Side-chain changes in a minibinder against ComFB

Target, the competence protein ComFB: MSGIKLINVTEEIVKGLVSFLLHGVEYQTFCHCEQCEMDVNAIVLNVLPARYVTSDETRDAVFKQMSTPEYLEEINKQIIRALHIVKQYPKHL

Starting binder, 92 residues: NELIRIMEEMIKAMKKNKSKEVINIALKFLRAYYKFIKEESDEEKIKLIKEALILMQQGYLAAYSGSGGAKEMFKKIAKELSKVLKEFKKLN

Predicted complex (target, then binder):
């Protein structure tokens, strides 16, 4: 129990990048609430392969492997797509 | 030039292993990036600043993760960012 967790490294990277990109969005119609941010996360995560690990040591190694320019560019494209979808169809409005 | 100053700030923060500063400077760069991309038409400048944005994201993620390897990642990123900064300065 202590120290064993199921961690999705793709989810950690996507949440970090969505948080990053949302701080740069200044449009009044785009909501920064928890629901809109999680909708963006969900759209992106549904089109990317998951990467599960079970230890912090493996998590750190996989995190470094996945943080390549090519993969971050792909994630950025998916986030921008998801932002447009959520902006057009916000669940809480 | 605002983007040049921000890239210089990031290189300093990364070399000093200042993770909180890395996060804040990356967000500052992102806001300036959107202004720049909206008004800039020089494809070579745009390409370099898009490369810089990826490096800012790598720094942000390294700092955000809290990983024990952030210092080594910052050194590598700062080196690459210095190269991009040098090329960008030549165009300005």
């Amino acid at each position: 129990m202590s120290g064993i967790k199921l961690i999705n490294v793709t989810e950690e990277i996507v949440k970090g990048l969505v948080s990053f990109l949302l701080h740069g969005v200044e449009y009044q119609t785009f909501c920064h609430c928890e629901q809109c941010e999680m909708d963006v996360n969900a759209i992106v995560l549904n089109v990317l392969p998951a990467r599960y690990v079970t230890s912090d040591e493996t998590r750190d190694a996989v995190f470094k492997q996945m943080s390549t320019p090519e993969y971050l560019e792909e994630i950025n494209k998916q986030i921008i797509r998801a932002l447009h979808i959520v902006k057009q169809y916000p669940k809480h409005l | 030039n605002e983007l040049i100053r921000i890239m210089e700030e990031m290189i300093k923060a990364m070399k000093k292993n200042k993770s909180k500063e890395v996060i804040n400077i990356a967000l500052k760069f992102l806001r300036a990036y959107y202004k720049f991309i909206k008004e800039e038409s020089d494809e070579e400048k745009i390409k370099l600043i898009k490369e810089a944005l990826i490096l800012m994201q790598q720094g942000y993620l390294a700092a955000y993760s809290g990983s024990g390897g952030a210092k080594e990642m910052f050194k590598k990123i700062a080196k690459e960012l210095s190269k991009v900064l040098k090329e960008f300065k030549k165009l300005n």

The site on ComFB is mostly helical. One stretch carries Gly16, Leu17, Ser19 and Phe20 and runs into a loop at Gly24, while another includes Phe63, Lys64, Pro69, Leu72 and Asn76. The starting binder meets this surface with its second, third and fourth helices. All structures and outcomes here are computed rather than measured, with each change judged from a predicted interface. Every mutant is made from the best design so far and compared with it.

1. Would Y34K/Y60L disrupt binding to the target? Result: Yes, predicted binding is severely disrupted. In the starting binder, Tyr34 rests against target Gly24, while Tyr60 lies on target Phe20 and hydrogen-bonds to Ser19. The mutant cannot be placed reliably on the target, so its contacts are unknown. Losing either aromatic ring could be responsible, and the starting design stays.

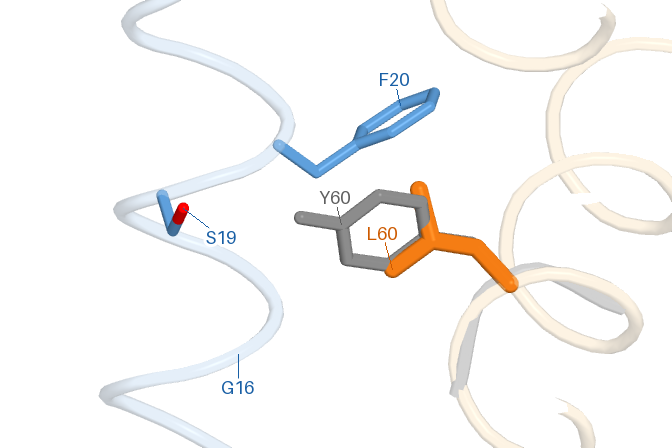
Y60L, laid onto the earlier design's pose near target Gly16, Ser19 and Phe20, with the old side chain gray, the new one orange and target residues blue. Here and below, any dashes link polar atoms that lie close in one sampled model; the text follows the consensus of the predictions, so the two can differ.

2. Would A26L/A62R hurt how this binder sticks to the target? Result: Yes, it is predicted to hurt badly. Binder Ala26 and Ala62 only graze target Phe20 and Phe63, respectively. Larger side chains might crowd the interface or disturb the binder's fold, but there is no trustworthy model of the mutant complex to tell. Neither change is kept.

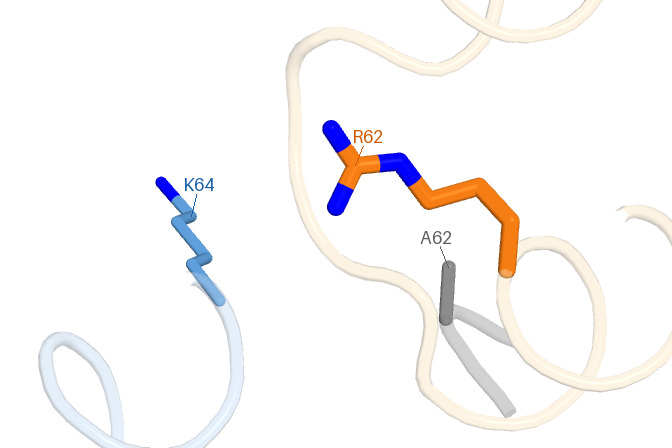
A62R, shown with target Lys64.

3. Should I expect R31V/S67M to boost binding? Result: Yes, a boost is predicted. In the binder's loop, Ser67 hardly reaches target Asp60, whereas Met67 lies against Asp60, Phe63 and Lys64. Binder Val31, like the arginine before it, only skims target His23 and Gly24, and binder Ile54 gains contact with target Leu72. Methionine's long, nonpolar side chain is a plausible source of the gain, though it is not tested alone. Both changes are carried forward.

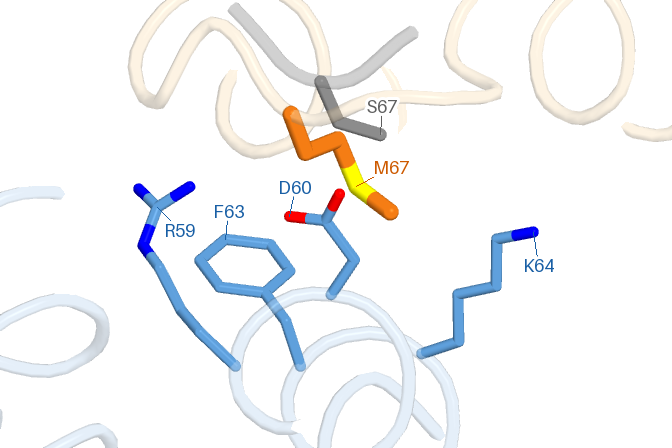
S67M, shown with target Arg59, Asp60, Phe63 and Lys64.

4. Does Y34E/G69S lose or gain affinity relative to the best design so far? Result: It gains predicted affinity. Binder Glu34 keeps the contact with target Gly24, adds Val25, and hydrogen-bonds to the backbone of Val25 and Glu26. Binder Gly69 only brushes target Lys64, but Ser69 bonds to target Asp60 through both backbone and side chain. These bonds may outweigh the like charges of binder Glu34 and target Glu26. Nearby, binder Val31 now meets target Val25, and binder Met67 trades target Lys64 for Arg59. Both changes are kept.

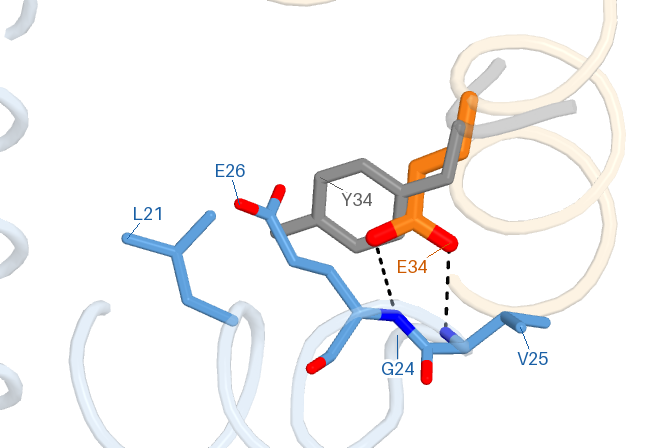
Y34E, shown with target Leu21, Gly24, Val25 and Glu26.

5. Could E34Q/A62L cost the binder some of its grip? Result: Yes, the modelled grip loosens. Binder Gln34 escapes the like charge of target Glu26 but loses the bond to its backbone, keeping the one to Val25. A carboxylate may therefore suit this loop better than an amide. However, binder Leu62, which like alanine only grazes target Phe63, could also contribute, and binder Ser69 loses its backbone bond to target Asp60. The mutant is set aside.

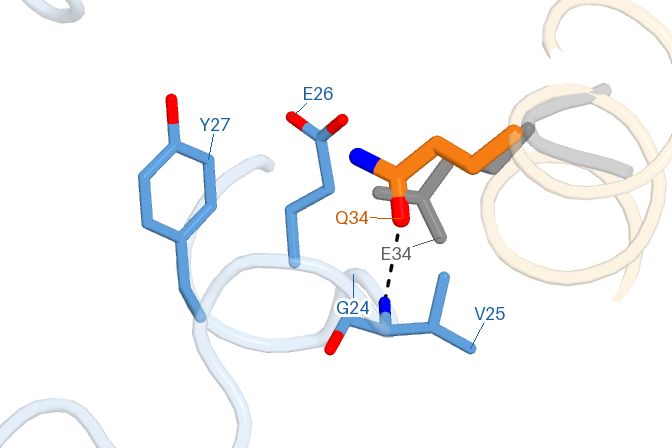
E34Q, shown with target Gly24, Val25, Glu26 and Tyr27.

6. What is L61M/G66Q likely to do to binding? Result: It is expected to diminish it. Binder Met61 touches the same target residues as Leu61: Ile13, Gly16, Leu17, Phe63 and Leu72. Binder position 66 remains at the fringe of target Arg59. The contacts do not explain the decline, though leucine's shape or glycine's flexibility may matter. Neither change is kept.

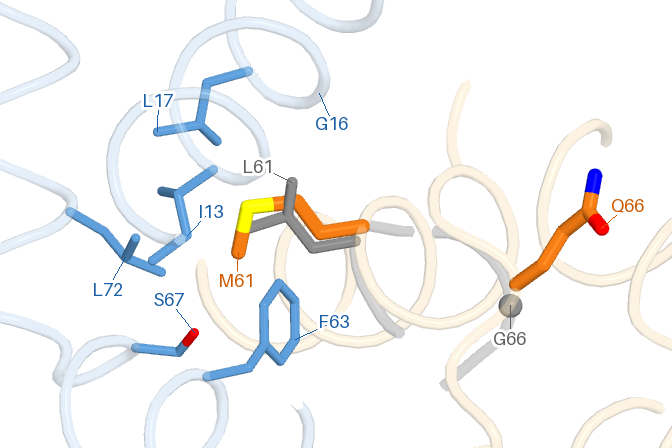
L61M/G66Q, shown with target Ile13, Gly16, Leu17, Phe63 and Leu72.

7. Would I54R/Y60F disrupt binding to the target? Result: Yes, computed binding falls sharply. Binder Ile54 covers target Pro69, Leu72 and Glu73, while Arg54 retains only Pro69. Binder Phe60 keeps a ring on target Phe20 and touches Gly16, but lacks the hydroxyl that bonds to Ser19. Lost packing, the lost bond or both could account for the fall. The mutant is dropped.

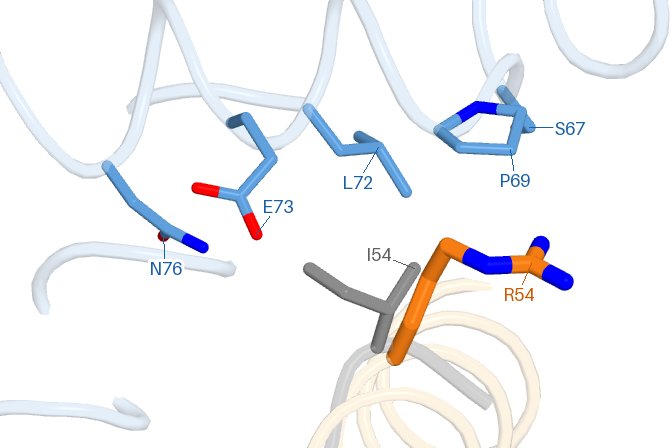
I54R, shown with target Pro69, Leu72, Glu73 and Asn76.

8. Would Y60S/L61I hurt how the binder sticks? Result: Yes, it is predicted to hurt a great deal. Binder Ser60 still touches target Phe20, but has no ring to offer and makes no bond to Ser19. Binder Ile61, branched closer to the backbone than leucine, loses target Leu72. The backbone bond from binder Gly68 to target Asp60 also disappears. A poorer fit at the center is a reasonable inference, and neither change is kept.

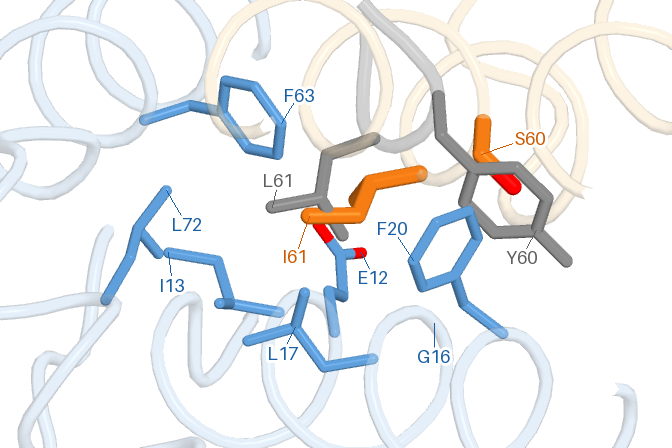
Y60S/L61I, shown with target Ile13, Gly16, Leu17, Phe20, Phe63 and Leu72.

9. Should I expect A62P/G68K to boost binding? Result: No, expect about the same binding. Binder Pro62 sits more firmly against target Phe63 than alanine does. Binder Lys68 forms a salt bridge with target Asp56 but gives up glycine's backbone bond to Asp60. Gains and losses may cancel, and the best design so far stays.

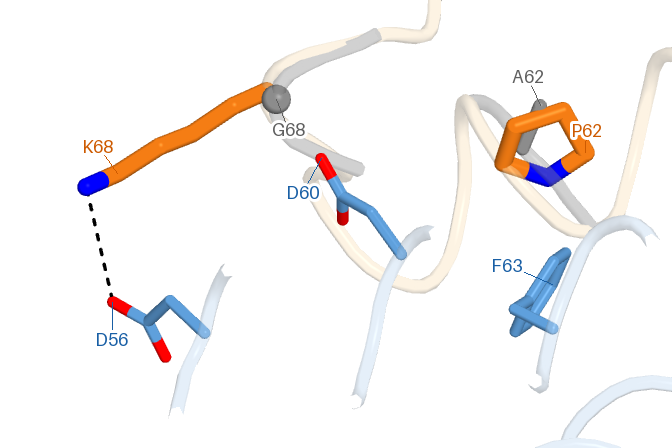
A62P/G68K, shown with target Asp56, Asp60 and Phe63.

10. Does Y60V/M67Q lose or gain affinity? Result: It loses a great deal of predicted affinity. Binder Val60 touches target Phe20 but cannot bond to Ser19. Polar Gln67 in the binder scarcely reaches target Arg59 and Asp60 and leaves Phe63. Binder Ser65, Gly68 and Ser69 also lose their backbone bonds to target Arg59 or Asp60. This suggests that methionine helps seat the loop, although its role cannot be separated from the tyrosine's. Both changes are discarded.

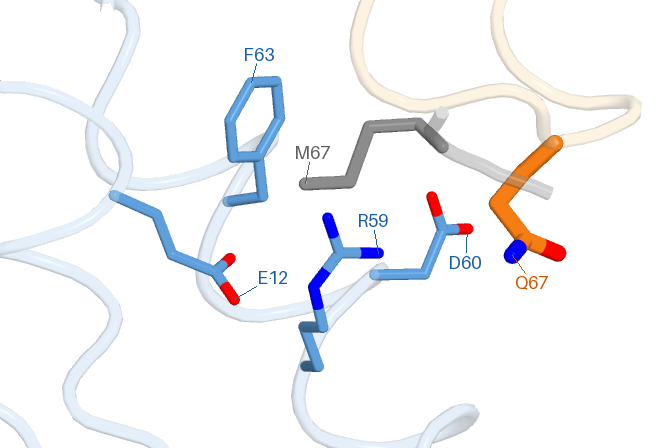
M67Q, shown with target Glu12, Arg59, Asp60 and Phe63.

11. Could S65L cost the binder some of its grip? Result: No, the modelled grip tightens. Binder Leu65 keeps serine's backbone bond to target Arg59 and adds packing against Glu12 and Phe63. Covering more of that aromatic ring with a nonpolar side chain probably explains the gain, which comes even though binder Tyr60 loses its bond to target Ser19. S65L is carried forward.

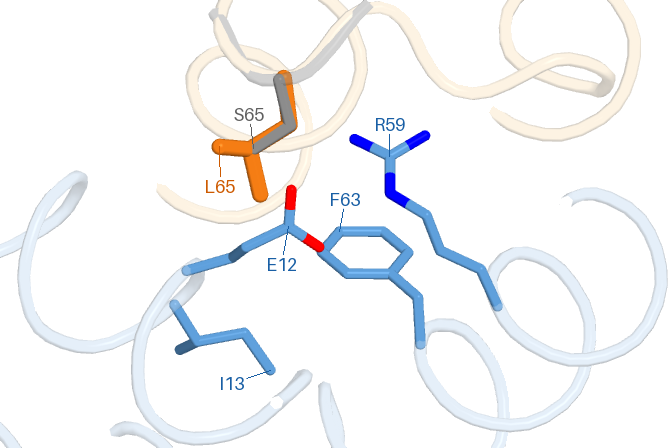
S65L, shown with target Glu12, Ile13, Arg59 and Phe63.

12. What is E34K/Q57R likely to do to binding? Result: It is expected to diminish it greatly. Beforehand, binder Glu34 bonds to the target's loop backbone, while binder Gln57 lies on target Leu17 and Phe20 and bonds to Asn76. Lysine's side chain cannot accept hydrogen bonds, and arginine would bring a charge to a largely nonpolar patch. Both explanations are tentative, since no dependable bound arrangement emerges. The mutant is dropped.

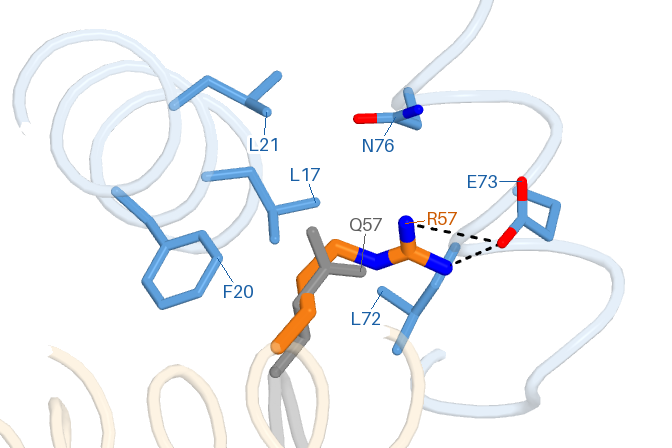
Q57R, shown with target Leu17, Phe20, Leu72 and Asn76.

13. Would G68K alone disrupt binding to the target? Result: No, predicted binding looks undisturbed. This time binder Lys68 preserves glycine's backbone bond to target Asp60 while adding packing and a salt bridge with Asp56. The extra contacts bring no clear benefit, perhaps because water competes for charges at the edge of the site. Glycine stays.

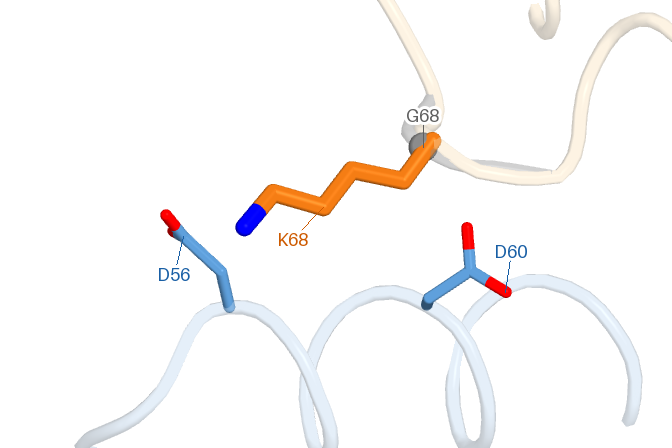
G68K, shown with target Asp56 and Asp60.

14. Would Q57V/G66Q hurt how the binder sticks? Result: No, the prediction shows no real effect. Binder Val57 keeps target Phe20 but loses Leu17 and the bond to Asn76, while binder Gln66, like glycine, only skims target Arg59. Binder Ile54 and Leu61 shed some packing, and binder Leu65 picks up target Ile13. The bond to Asn76 appears dispensable here, but the mutant offers no advantage and is not kept.

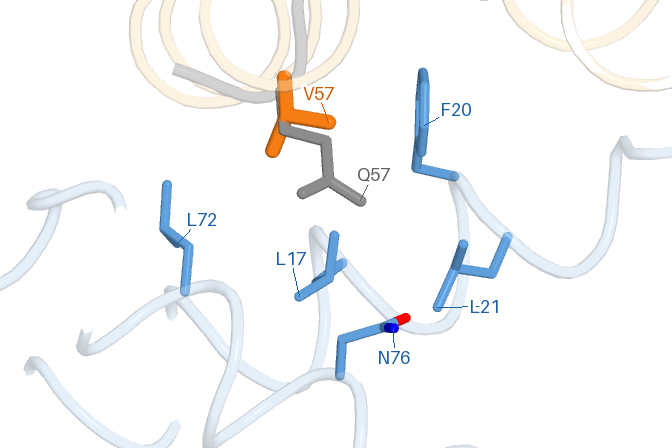
Q57V, shown with target Leu17, Phe20, Leu72 and Asn76.

15. Should I expect Q57F/E72W to boost binding? Result: No, expect a steep decline. Binder Phe57 touches target Gly16, Leu17, Phe20 and Leu72 but makes no bond to Asn76. Binder Trp72 only brushes target Lys64, with which Glu72 forms a salt bridge. Since the Val57 mutant tolerates losing the Asn76 bond, the ring's bulk or the missing salt bridge is a likelier cause. Neither change is kept.

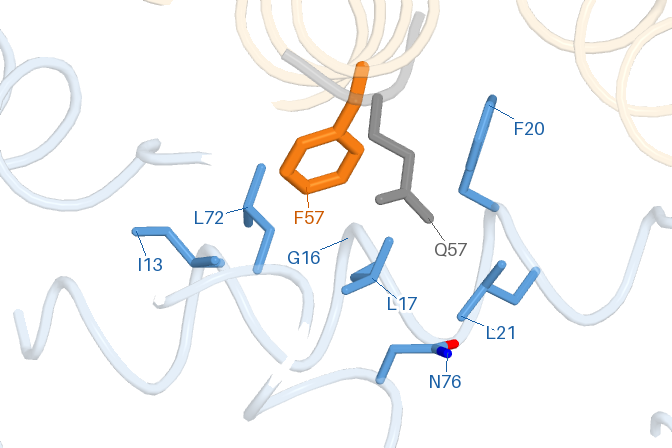
Q57F, shown with target Gly16, Leu17, Phe20, Leu72 and Asn76.

16. Does K28R lose or gain affinity? Result: Neither gain nor loss is predicted. Position 28, on the binder's second helix, makes no lasting contact with the target as either lysine or arginine, and the positive charge is conserved. Lysine stays.

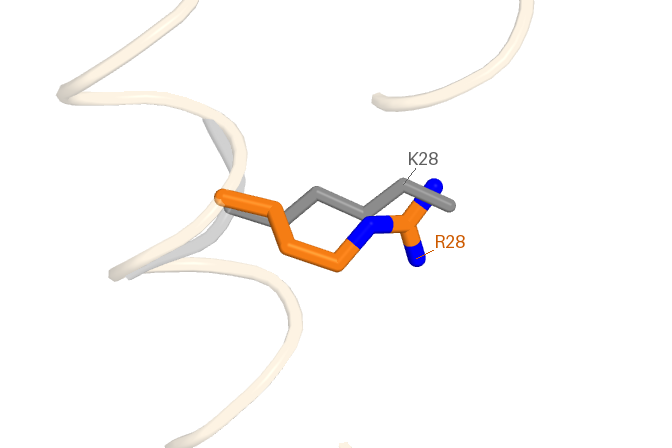
K28R, with no target residue close enough to be drawn.

17. Could A62L alone cost the binder some of its grip? Result: No, the computed grip stays about as before. Binder Ala62 and Leu62 both rest on target Phe63. Binder Met73 loses its contact with that ring, while binder Tyr60 regains its bond to target Ser19. This tolerance points toward E34Q as the cause of the decline in mutant 5, although that mutant lacks Leu65. Alanine stays.

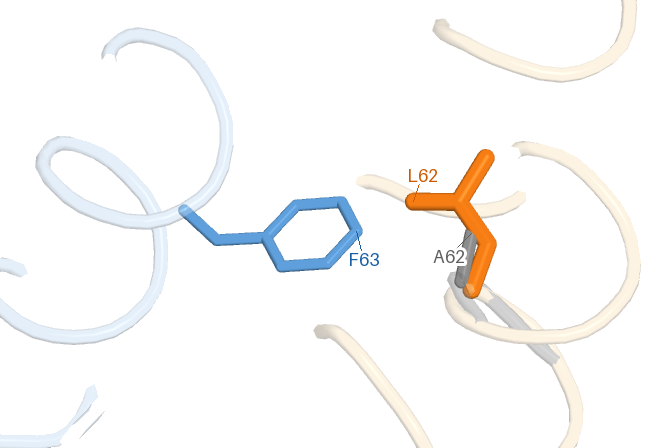
A62L, shown with target Phe63.

The best design overall is mutant 11, which carries R31V/Y34E/S65L/S67M/G69S. Its interface is modelled with confidence, and it is predicted to bind far better than the starting binder.

Final sequence: NELIRIMEEMIKAMKKNKSKEVINIALKFLVAYEKFIKEESDEEKIKLIKEALILMQQGYLAAYLGMGSAKEMFKKIAKELSKVLKEFKKLN

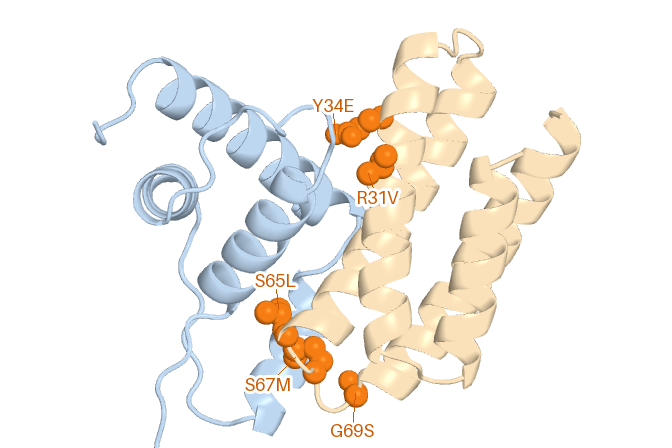
The whole final complex, with the target pale blue, the binder pale orange and the side chains that differ from the start as orange spheres.

What does ComFB want from a binder? The predictions favor a largely nonpolar center built around target Phe20 and Phe63. Binder Leu27, Leu30, Leu53, Gln57 and Tyr60 surround the first ring, and Leu61, Ala62, Leu65, Met67 and Met73 surround the second, with Ile54 covering target Pro69 and Leu72. Leucine at binder position 65 has the clearest support, as the only improvement made on its own. Tyr60, Leu61, Ile54 and Met67 look worth preserving, since every mutant replacing one fares worse, though always alongside another change.

Around this center, the predictions favor well-placed hydrogen bonds: glutamate at binder position 34 for the backbone of target Val25 and Glu26, and serine at binder position 69 for target Asp60. These two improve the design as a pair, as do Val31 and Met67. Binder Glu72 supplies a matching charge for target Lys64, and binder position 57 accommodates glutamine or valine.

The predictions disfavor mutants with lysine at binder position 34, arginine at 54, 57 or 62, or large aromatics at 57 and 72, with the caution that each comes from a paired change. Added contact is not always a gain: Lys68 forms a new salt bridge yet leaves predicted binding about where it is.